Designing a minibinder against CtsR

A tyrosine on a helix of the transcriptional regulator CtsR gives this site its character, offering a flat ring to pack against and a hydroxyl for hydrogen bonding. Around it lie small polar residues, a valine and several basic side chains.

The target sequence is: MRNISDIIEGYLKSIIEKEENASIEIKRNEIAERFQCVPSQINYVIKTRFTVERGYAVESKRGGGGYIRIYRVQSNSRKDLLEQALDILEAEASSTMAEDVIYRLTEEEIISEREAKLMLAAVGRTTLRYMLPERDALRSRILRAMLVTLLYEEVE

The starting binder, 64 residues long, is: MLEKLKELEKLFERYQLEYFGDFEKDGGYNNPEALKEFKKAAKEFDIVNEIFDELIEELEEEEQ

The two are predicted to dock like this:
């Protein structure tokens, strides 16, 4: 059985990509009924797949009559997207934050899948396991160095 | 009371996210018994979340 969370994610992203303002408003119960799951699974998908680090902003209002609004954070250029990522990675980066940033860069075609795999390996949990308590700061510094390199590549 | 209730809701949300995440990492969709228990737990989470919504909305309206 395919992971229902991946199916819901794909559905919502496909709708957002079609909308003029890169956003969608949904009701939790309607999506849950469509995919024959419970609203709490919709919350899980929203909280794990539509993060700021992945380039999304989410607004929600509680209750059965409430809504969830998902916005794709817009970028005017490759430079703007790289600068946004650098801002997110300002001081510290958990492995989850790093993964999300790298996924966004891959989705926006700033980096290739091969580049993404190398970057994930370089800043991964196993690679940095000895660096407590400075691990997250070191992860940020390494990933930022890679992004600055990409930024200067565009200034030719 | 309202602030403590919201704090409890956030803690429960964290538990739910971890529960769903662990289920997926353990390949739970490929285990019929695990899938059955997952669906039951998810329905129970939904009931609890509705109770949080009702109580918080009532308390917020009373403070208005």
């Amino acid at each position: 059985m395919r992971n229902i969370s991946d199916i819901i994610e794909g559905y919502l992203k496909s709708i957002i990509e079609k909308e003029e303002n890169a956003s969608i408003e949904i009701k939790r119960n309607e999506i849950a009924e469509r995919f024959q799951c419970v609203p709490s699974q919709i919350n899980y998908v929203i909280k794990t797949r539509f993060t700021v680090e992945r380039g999304y902003a989410v607004e929600s209002k509680r209750g059965g009559g409430g809504y969830i609004r998902i916005y794709r954070v817009q970028s005017n250029s490759r430079k703007d997207l790289l600068e946004q990522a650098l801002d997110i990675l300002e001081a510290e980066a958990s492995s989850t934050m790093a993964e999300d940033v790298i996924y966004r860069l891959t989705e926006e075609e700033i980096i290739s899948e091969r580049e993404a795999k190398l970057m994930l390996a370089a800043v991964g949990r196993t690679t940095l396991r000895y660096m407590l308590p400075e691990r997250d700061a070191l992860r940020s510094r390494i990933l930022r160095a890679m992004l600055v390199t990409l930024l200067y590549e565009e200034v030719e | 009371m309202l602030e403590k209730l919201k704090e409890l809701e956030k803690l429960f949300e964290r538990y739910q996210l971890e529960y769903f995440g662990d289920f997926e990492k353990d390949g739970g969709y490929n285990n019929p018994e695990a899938l059955k228990e997952f669906k039951k737990a998810a329905k129970e989470f939904d009931i609890v979340n509705e109770i949080f919504d009702e109580l918080i909305e009532e308390l917020e309206e009373e403070e208005q």

All structures and binding effects here are computed, not measured, and may be mistaken.

The binder's first helix lies along that tyrosine, target Y44, and the following loop reaches the target's N-terminus. Its second helix runs past target V38, P39 and S40 toward R62. Each round makes replacements in the current lead, initially the starting binder, and is judged against it.

Round 1 combines F20W, E24D, L35F and N49L, and the design is predicted to bind much more weakly. Originally, binder F20 packs against target S40, Q41 and Y44, while E24 hydrogen bonds to target N3, S5 and Y44 and forms a salt bridge with R49. The other two positions only graze the target. Aspartate may be too short or tryptophan too bulky, but no reliable complex emerges to show which replacement matters.

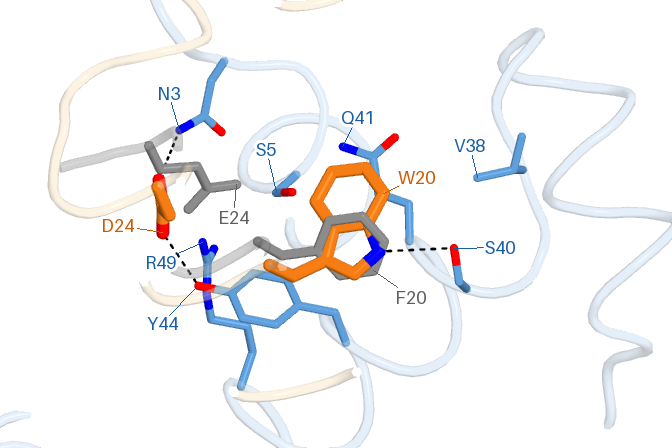
E24D and F20W near target N3, S5, S40, Q41, Y44 and R49, with old side chains gray, new ones orange and target residues blue. Dashes in these pictures mark polar contacts in a single prediction; only those that persist from model to model count as bonds in the text.

Round 2 pairs E9Y with Y29H, and predicted binding is weaker. Binder E9 normally forms a salt bridge with target R62, which tyrosine cannot do. In the loop, Y29 rests on target M1, N3 and I4 and hydrogen bonds to Q41, a reach that histidine may lack. The variant's placement is uncertain, so either could be responsible.

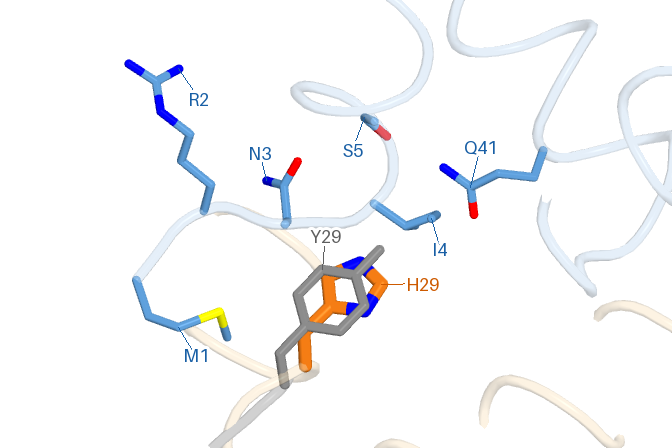
Y29H with target M1 through S5 and Q41.

Round 3 makes G21V alone, which is predicted to bind more weakly. Binder G21 just brushes target Y44. Valine branches close to the backbone and might crowd the ring, though there is no dependable model of the complex to confirm this.

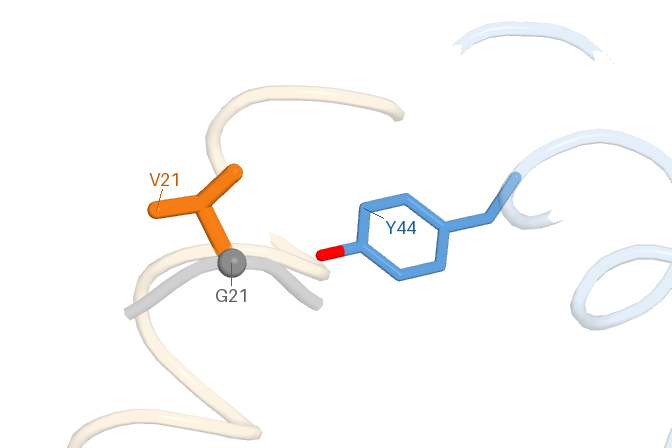
G21V beside target Y44.

In round 4, L11I, L17F and A42S leave predicted binding about the same. Binder F17 keeps the leucine's contacts with target Y44 and K47 and adds N43, S42 sits on target V38 as alanine does, and position 11 stays clear of the interface. An extra contact need not bring a gain, and the lead is retained.

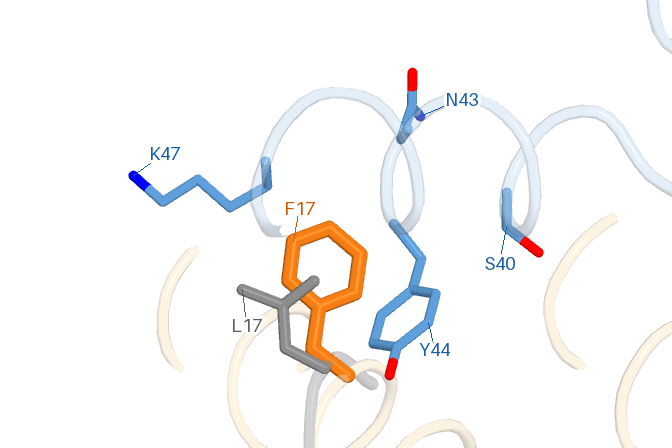
L17F with target S40, N43, Y44 and K47.

Round 5 brings E13R, F20W, E24S and F38M, for a design predicted to bind far more weakly. Arginine puts a positive charge where binder E13 pairs with target K47, and serine lacks the length and charge that let E24 pair with target R49. Binder F20 and F38, both touching target Q41, change too. Lost charge pairing is a plausible cause, but the variant cannot be placed with confidence and no replacement is isolated.

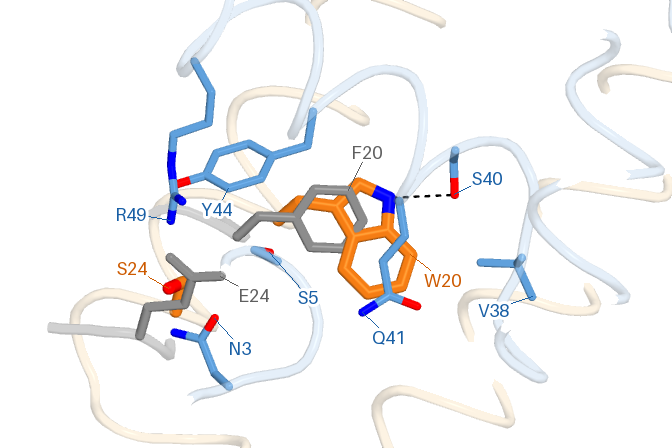
F20W and E24S near target N3, S5, S40, Q41, Y44 and R49.

With A42M and I56K in round 6, the binder is predicted to hold much more weakly. Binder A42 lies against target V38, where methionine may not fit. I56 packs on target R62, which would tend to repel a lysine. Both explanations are inferences, since no trustworthy binding arrangement is found.

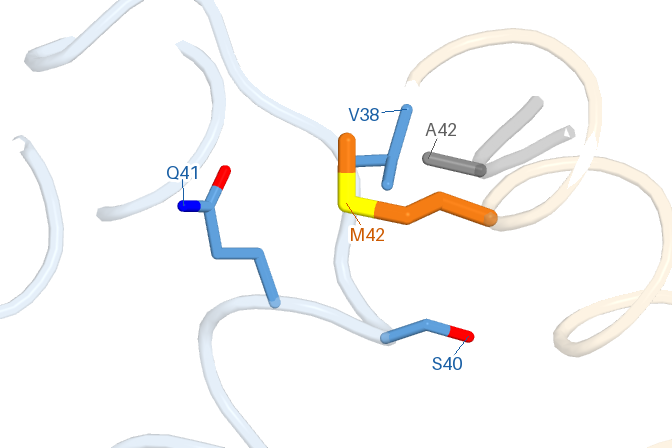
A42M near target V38, S40 and Q41.

Round 7 tests K39F, and predicted binding is essentially unchanged. The binder's lysine has no lasting target contact, and the new ring only skims target I4, Q36, C37 and V38. Binder E24 also stops packing on target N3. The replacement is not kept.

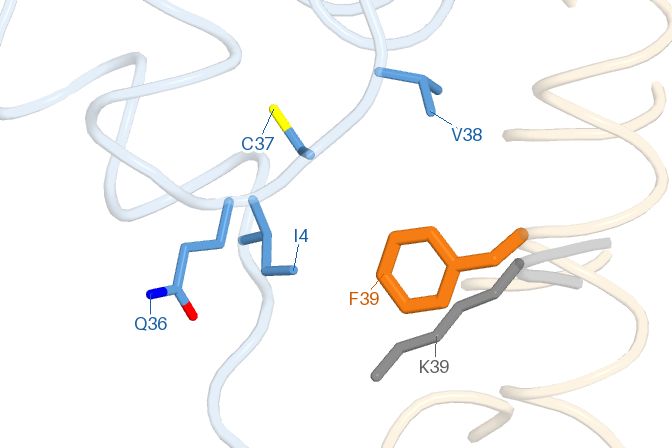
K39F with target I4, Q36, C37 and V38.

Round 8 joins L17W to Y29H and is predicted to bind more weakly, with no clear placement on the target. Tryptophan is much larger than the leucine lying on target Y44 and K47. Histidine again displaces the tyrosine at the target's N-terminus, making Y29H a suspect, although it is never tested alone.

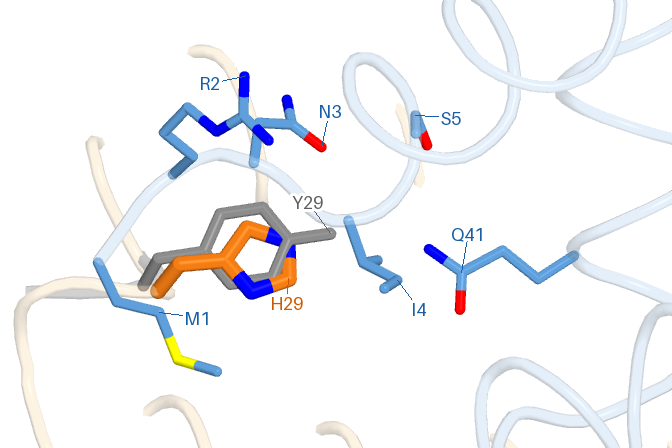
Y29H near target M1 through S5 and Q41.

Round 9 combines K39F with A42G, and this design is predicted to bind more tightly, becoming the current lead. Binder F39 still makes only glancing contacts. Where alanine presses on target V38, glycine lightly touches V38 and S40, and binder F45 now packs on S40, though E24 loses its packing on target N3. Because K39F alone is neutral, the gain appears to need the glycine, alone or with the ring. Removing a methyl group may let the second helix settle closer.

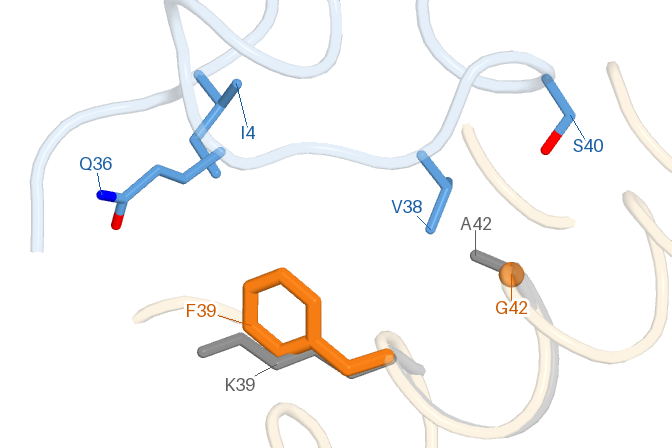
A42G and K39F with target I4, Q36, V38 and S40.

D46P, in round 10, is predicted to bind far more weakly. In the lead, binder D46 packs on target P39 and hydrogen bonds to the backbone of S40. Proline cannot supply that side-chain bond and tends to kink helices. Either effect could explain why no convincing complex forms in the model.

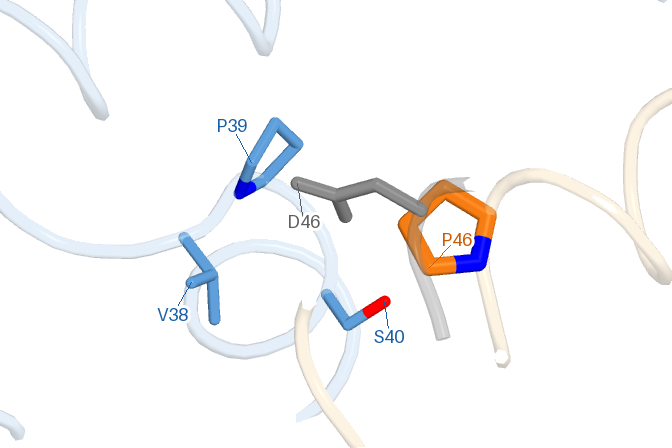
D46P beside target V38, P39 and S40.

Round 11 introduces F39H and E57Q, with little change in predicted binding. Histidine gives up the ring's light contacts, while glutamine lies against target R62 as glutamate does. Binder L35 and F38 stop packing on target M1 and Q41, at no evident net cost. The lead stands.

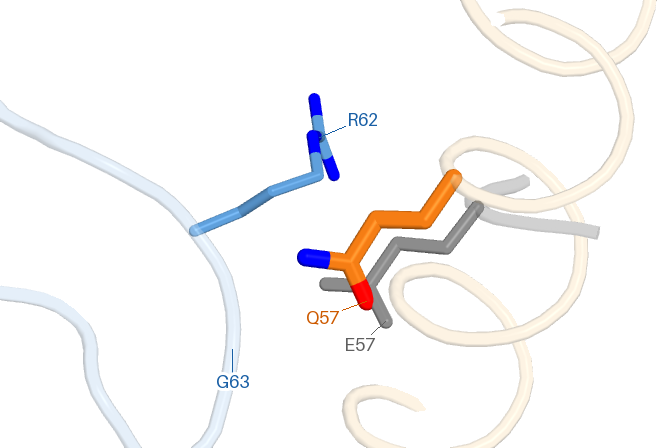
E57Q with target R62 and G63.

E57S in round 12 is predicted to bind about as tightly as the lead, which stays in place. The short serine hardly reaches target R62, suggesting that the glutamate's packing there contributes little.

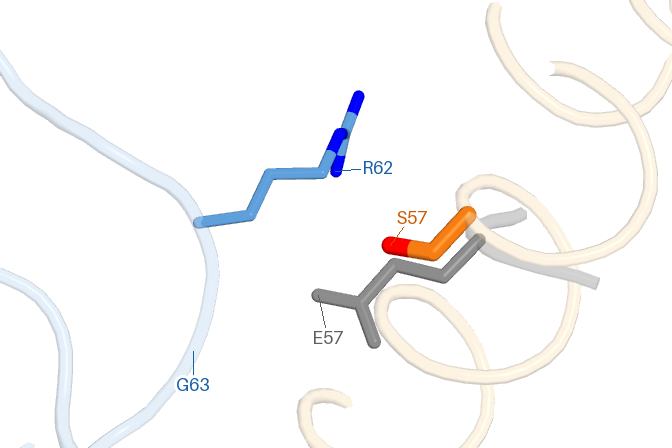
E57S near target R62 and G63.

Round 13 tries E57I, which is predicted to bind more tightly and is carried forward. Isoleucine packs on target R62, as glutamate does, and binder E24 regains its packing on target N3. Since glutamine and serine bring no gain, simply removing the charge seems insufficient. A hydrophobic side chain probably makes a better partner for the arginine's hydrocarbon stem.

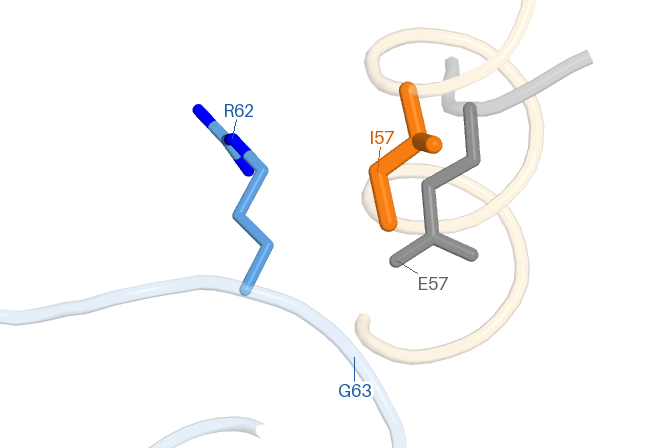
E57I alongside target R62 and G63.

In round 14, F20L gives weaker predicted binding. The binder's phenylalanine spans target V38, S40, Q41 and Y44, whereas leucine reaches only S40 and Y44, and E24 slips off its packing on target N3. Hydrophobicity alone appears not to substitute for the ring's breadth.

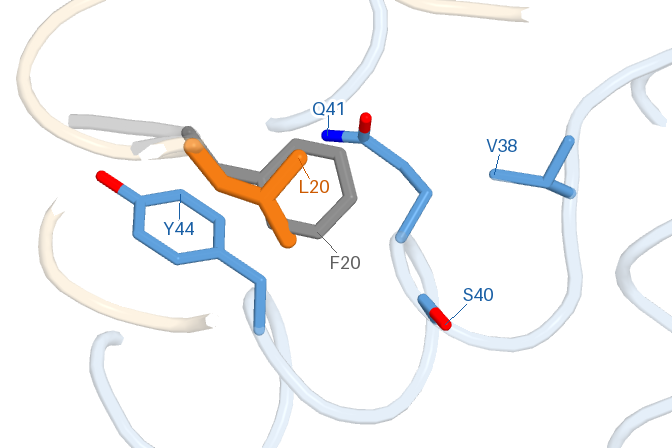
F20L with target V38, S40, Q41 and Y44.

Round 15 makes E9Y, L35M, F39Y and D53Y, and the result is predicted to bind much more weakly. Binder E9 and D53 both lose their salt bridges to target R62, with Y9 out of contact and Y53 merely grazing the target. I56 also comes off the arginine. There are gains: binder E60 pairs with R62, M35 packs on target M1, and Y39 hydrogen bonds to the backbone of target Q36. The disruption around R62 probably outweighs them.

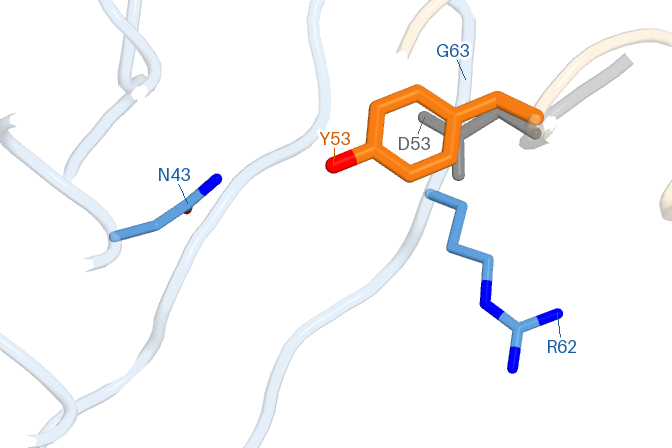
D53Y near target N43, R62 and G63.

Round 16 combines L17I, G21N, N30K and F38N, and tighter predicted binding makes it the current lead. Binder I17 keeps the packing on target Y44 and K47, and N21 now both packs on Y44 and hydrogen bonds to it. Given the valine result, position 21 may accept a side chain that is polar and unbranched near the backbone. Binder G42 gains a backbone hydrogen bond to target S40, and D46 packs on that serine.

Several contacts fade in exchange. Binder K30 drops the hydrogen bond to target M1's backbone, N38 only brushes target Q41, Y29 loses its bond to Q41, and E24 its packing on target N3. No single replacement can take the credit.

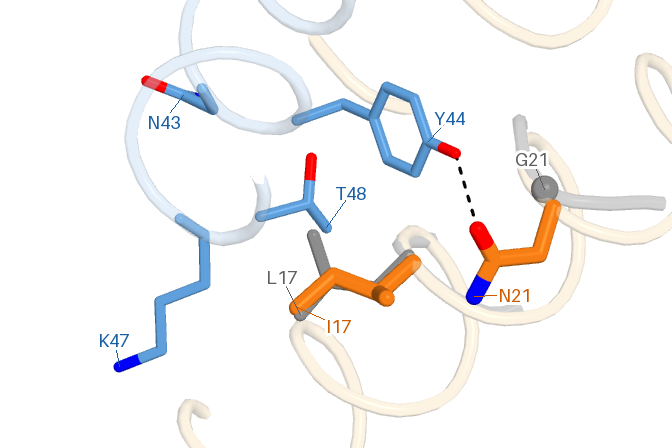
L17I and G21N with target N43, Y44, K47 and T48.

With L11K, D26S and A41I, round 17 is predicted to bind more tightly, and all three are kept. None of these binder positions holds a steady target contact, before or after. Elsewhere, binder E24 packs on target N3 again, Y29 trades target I4 for R2, and F39 gains target C37. The effect may run through the binder's own fold, but the contacts do not explain it.

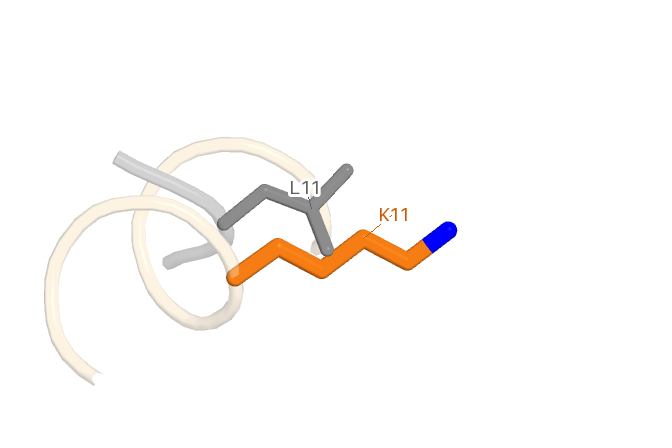
L11K, with no target residue close enough to be drawn.

Round 18 makes F20M, which is predicted to bind more weakly. Of the phenylalanine's contacts with target S40, Q41 and Y44, methionine keeps only Y44. Binder E24 loses its packing on target N3, and Y29 shifts from target R2 back to I4. Like leucine, methionine seems to cover too little of this patch.

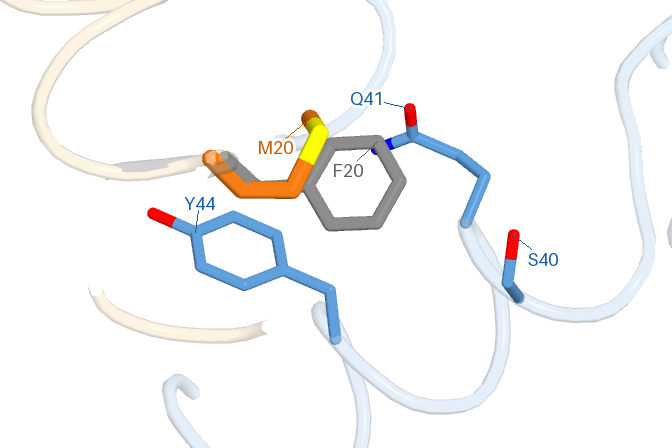
F20M with target S40, Q41 and Y44.

The best design is therefore that of round 17, predicted to bind much more tightly than the start, with a confidently modelled interface. It carries L11K, L17I, G21N, D26S, N30K, F38N, K39F, A41I, A42G and E57I.

Its sequence is: MLEKLKELEKKFERYQIEYFNDFEKSGGYKNPEALKENFKIGKEFDIVNEIFDELIIELEEEEQ

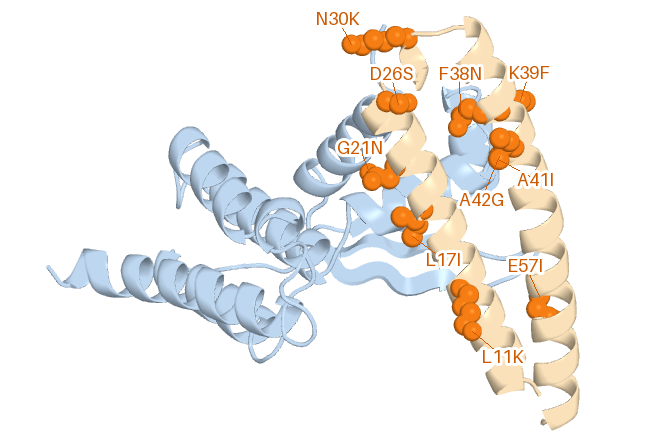
The whole final complex, with the target pale blue, the binder pale orange and side chains that differ from the start as orange spheres.

The predictions favor a binder that surrounds target Y44, with phenylalanine at position 20, a medium hydrophobic residue at 17, and hydrogen bonds from N21 and E24. Binder E24 and E13 also pair with target R49 and K47, while Y29 covers the target's N-terminus. Along target C37 to S40, the preferred arrangement has binder F39 and F45 packing, glycine at 42 leaving room, and D46 hydrogen bonding. Target R62 is best met by both acids, at binder 9 and 53, and hydrophobic side chains, at 56 and 57.

The clearest things to avoid, each predicted to weaken binding on its own, are leucine or methionine at binder 20, valine at 21 and proline at 46. Tryptophan at 20, histidine at 29, bulk at 42, lysine at 56 and loss of the glutamates or aspartate that form salt bridges also look unfavorable, though that evidence comes only from combined replacements.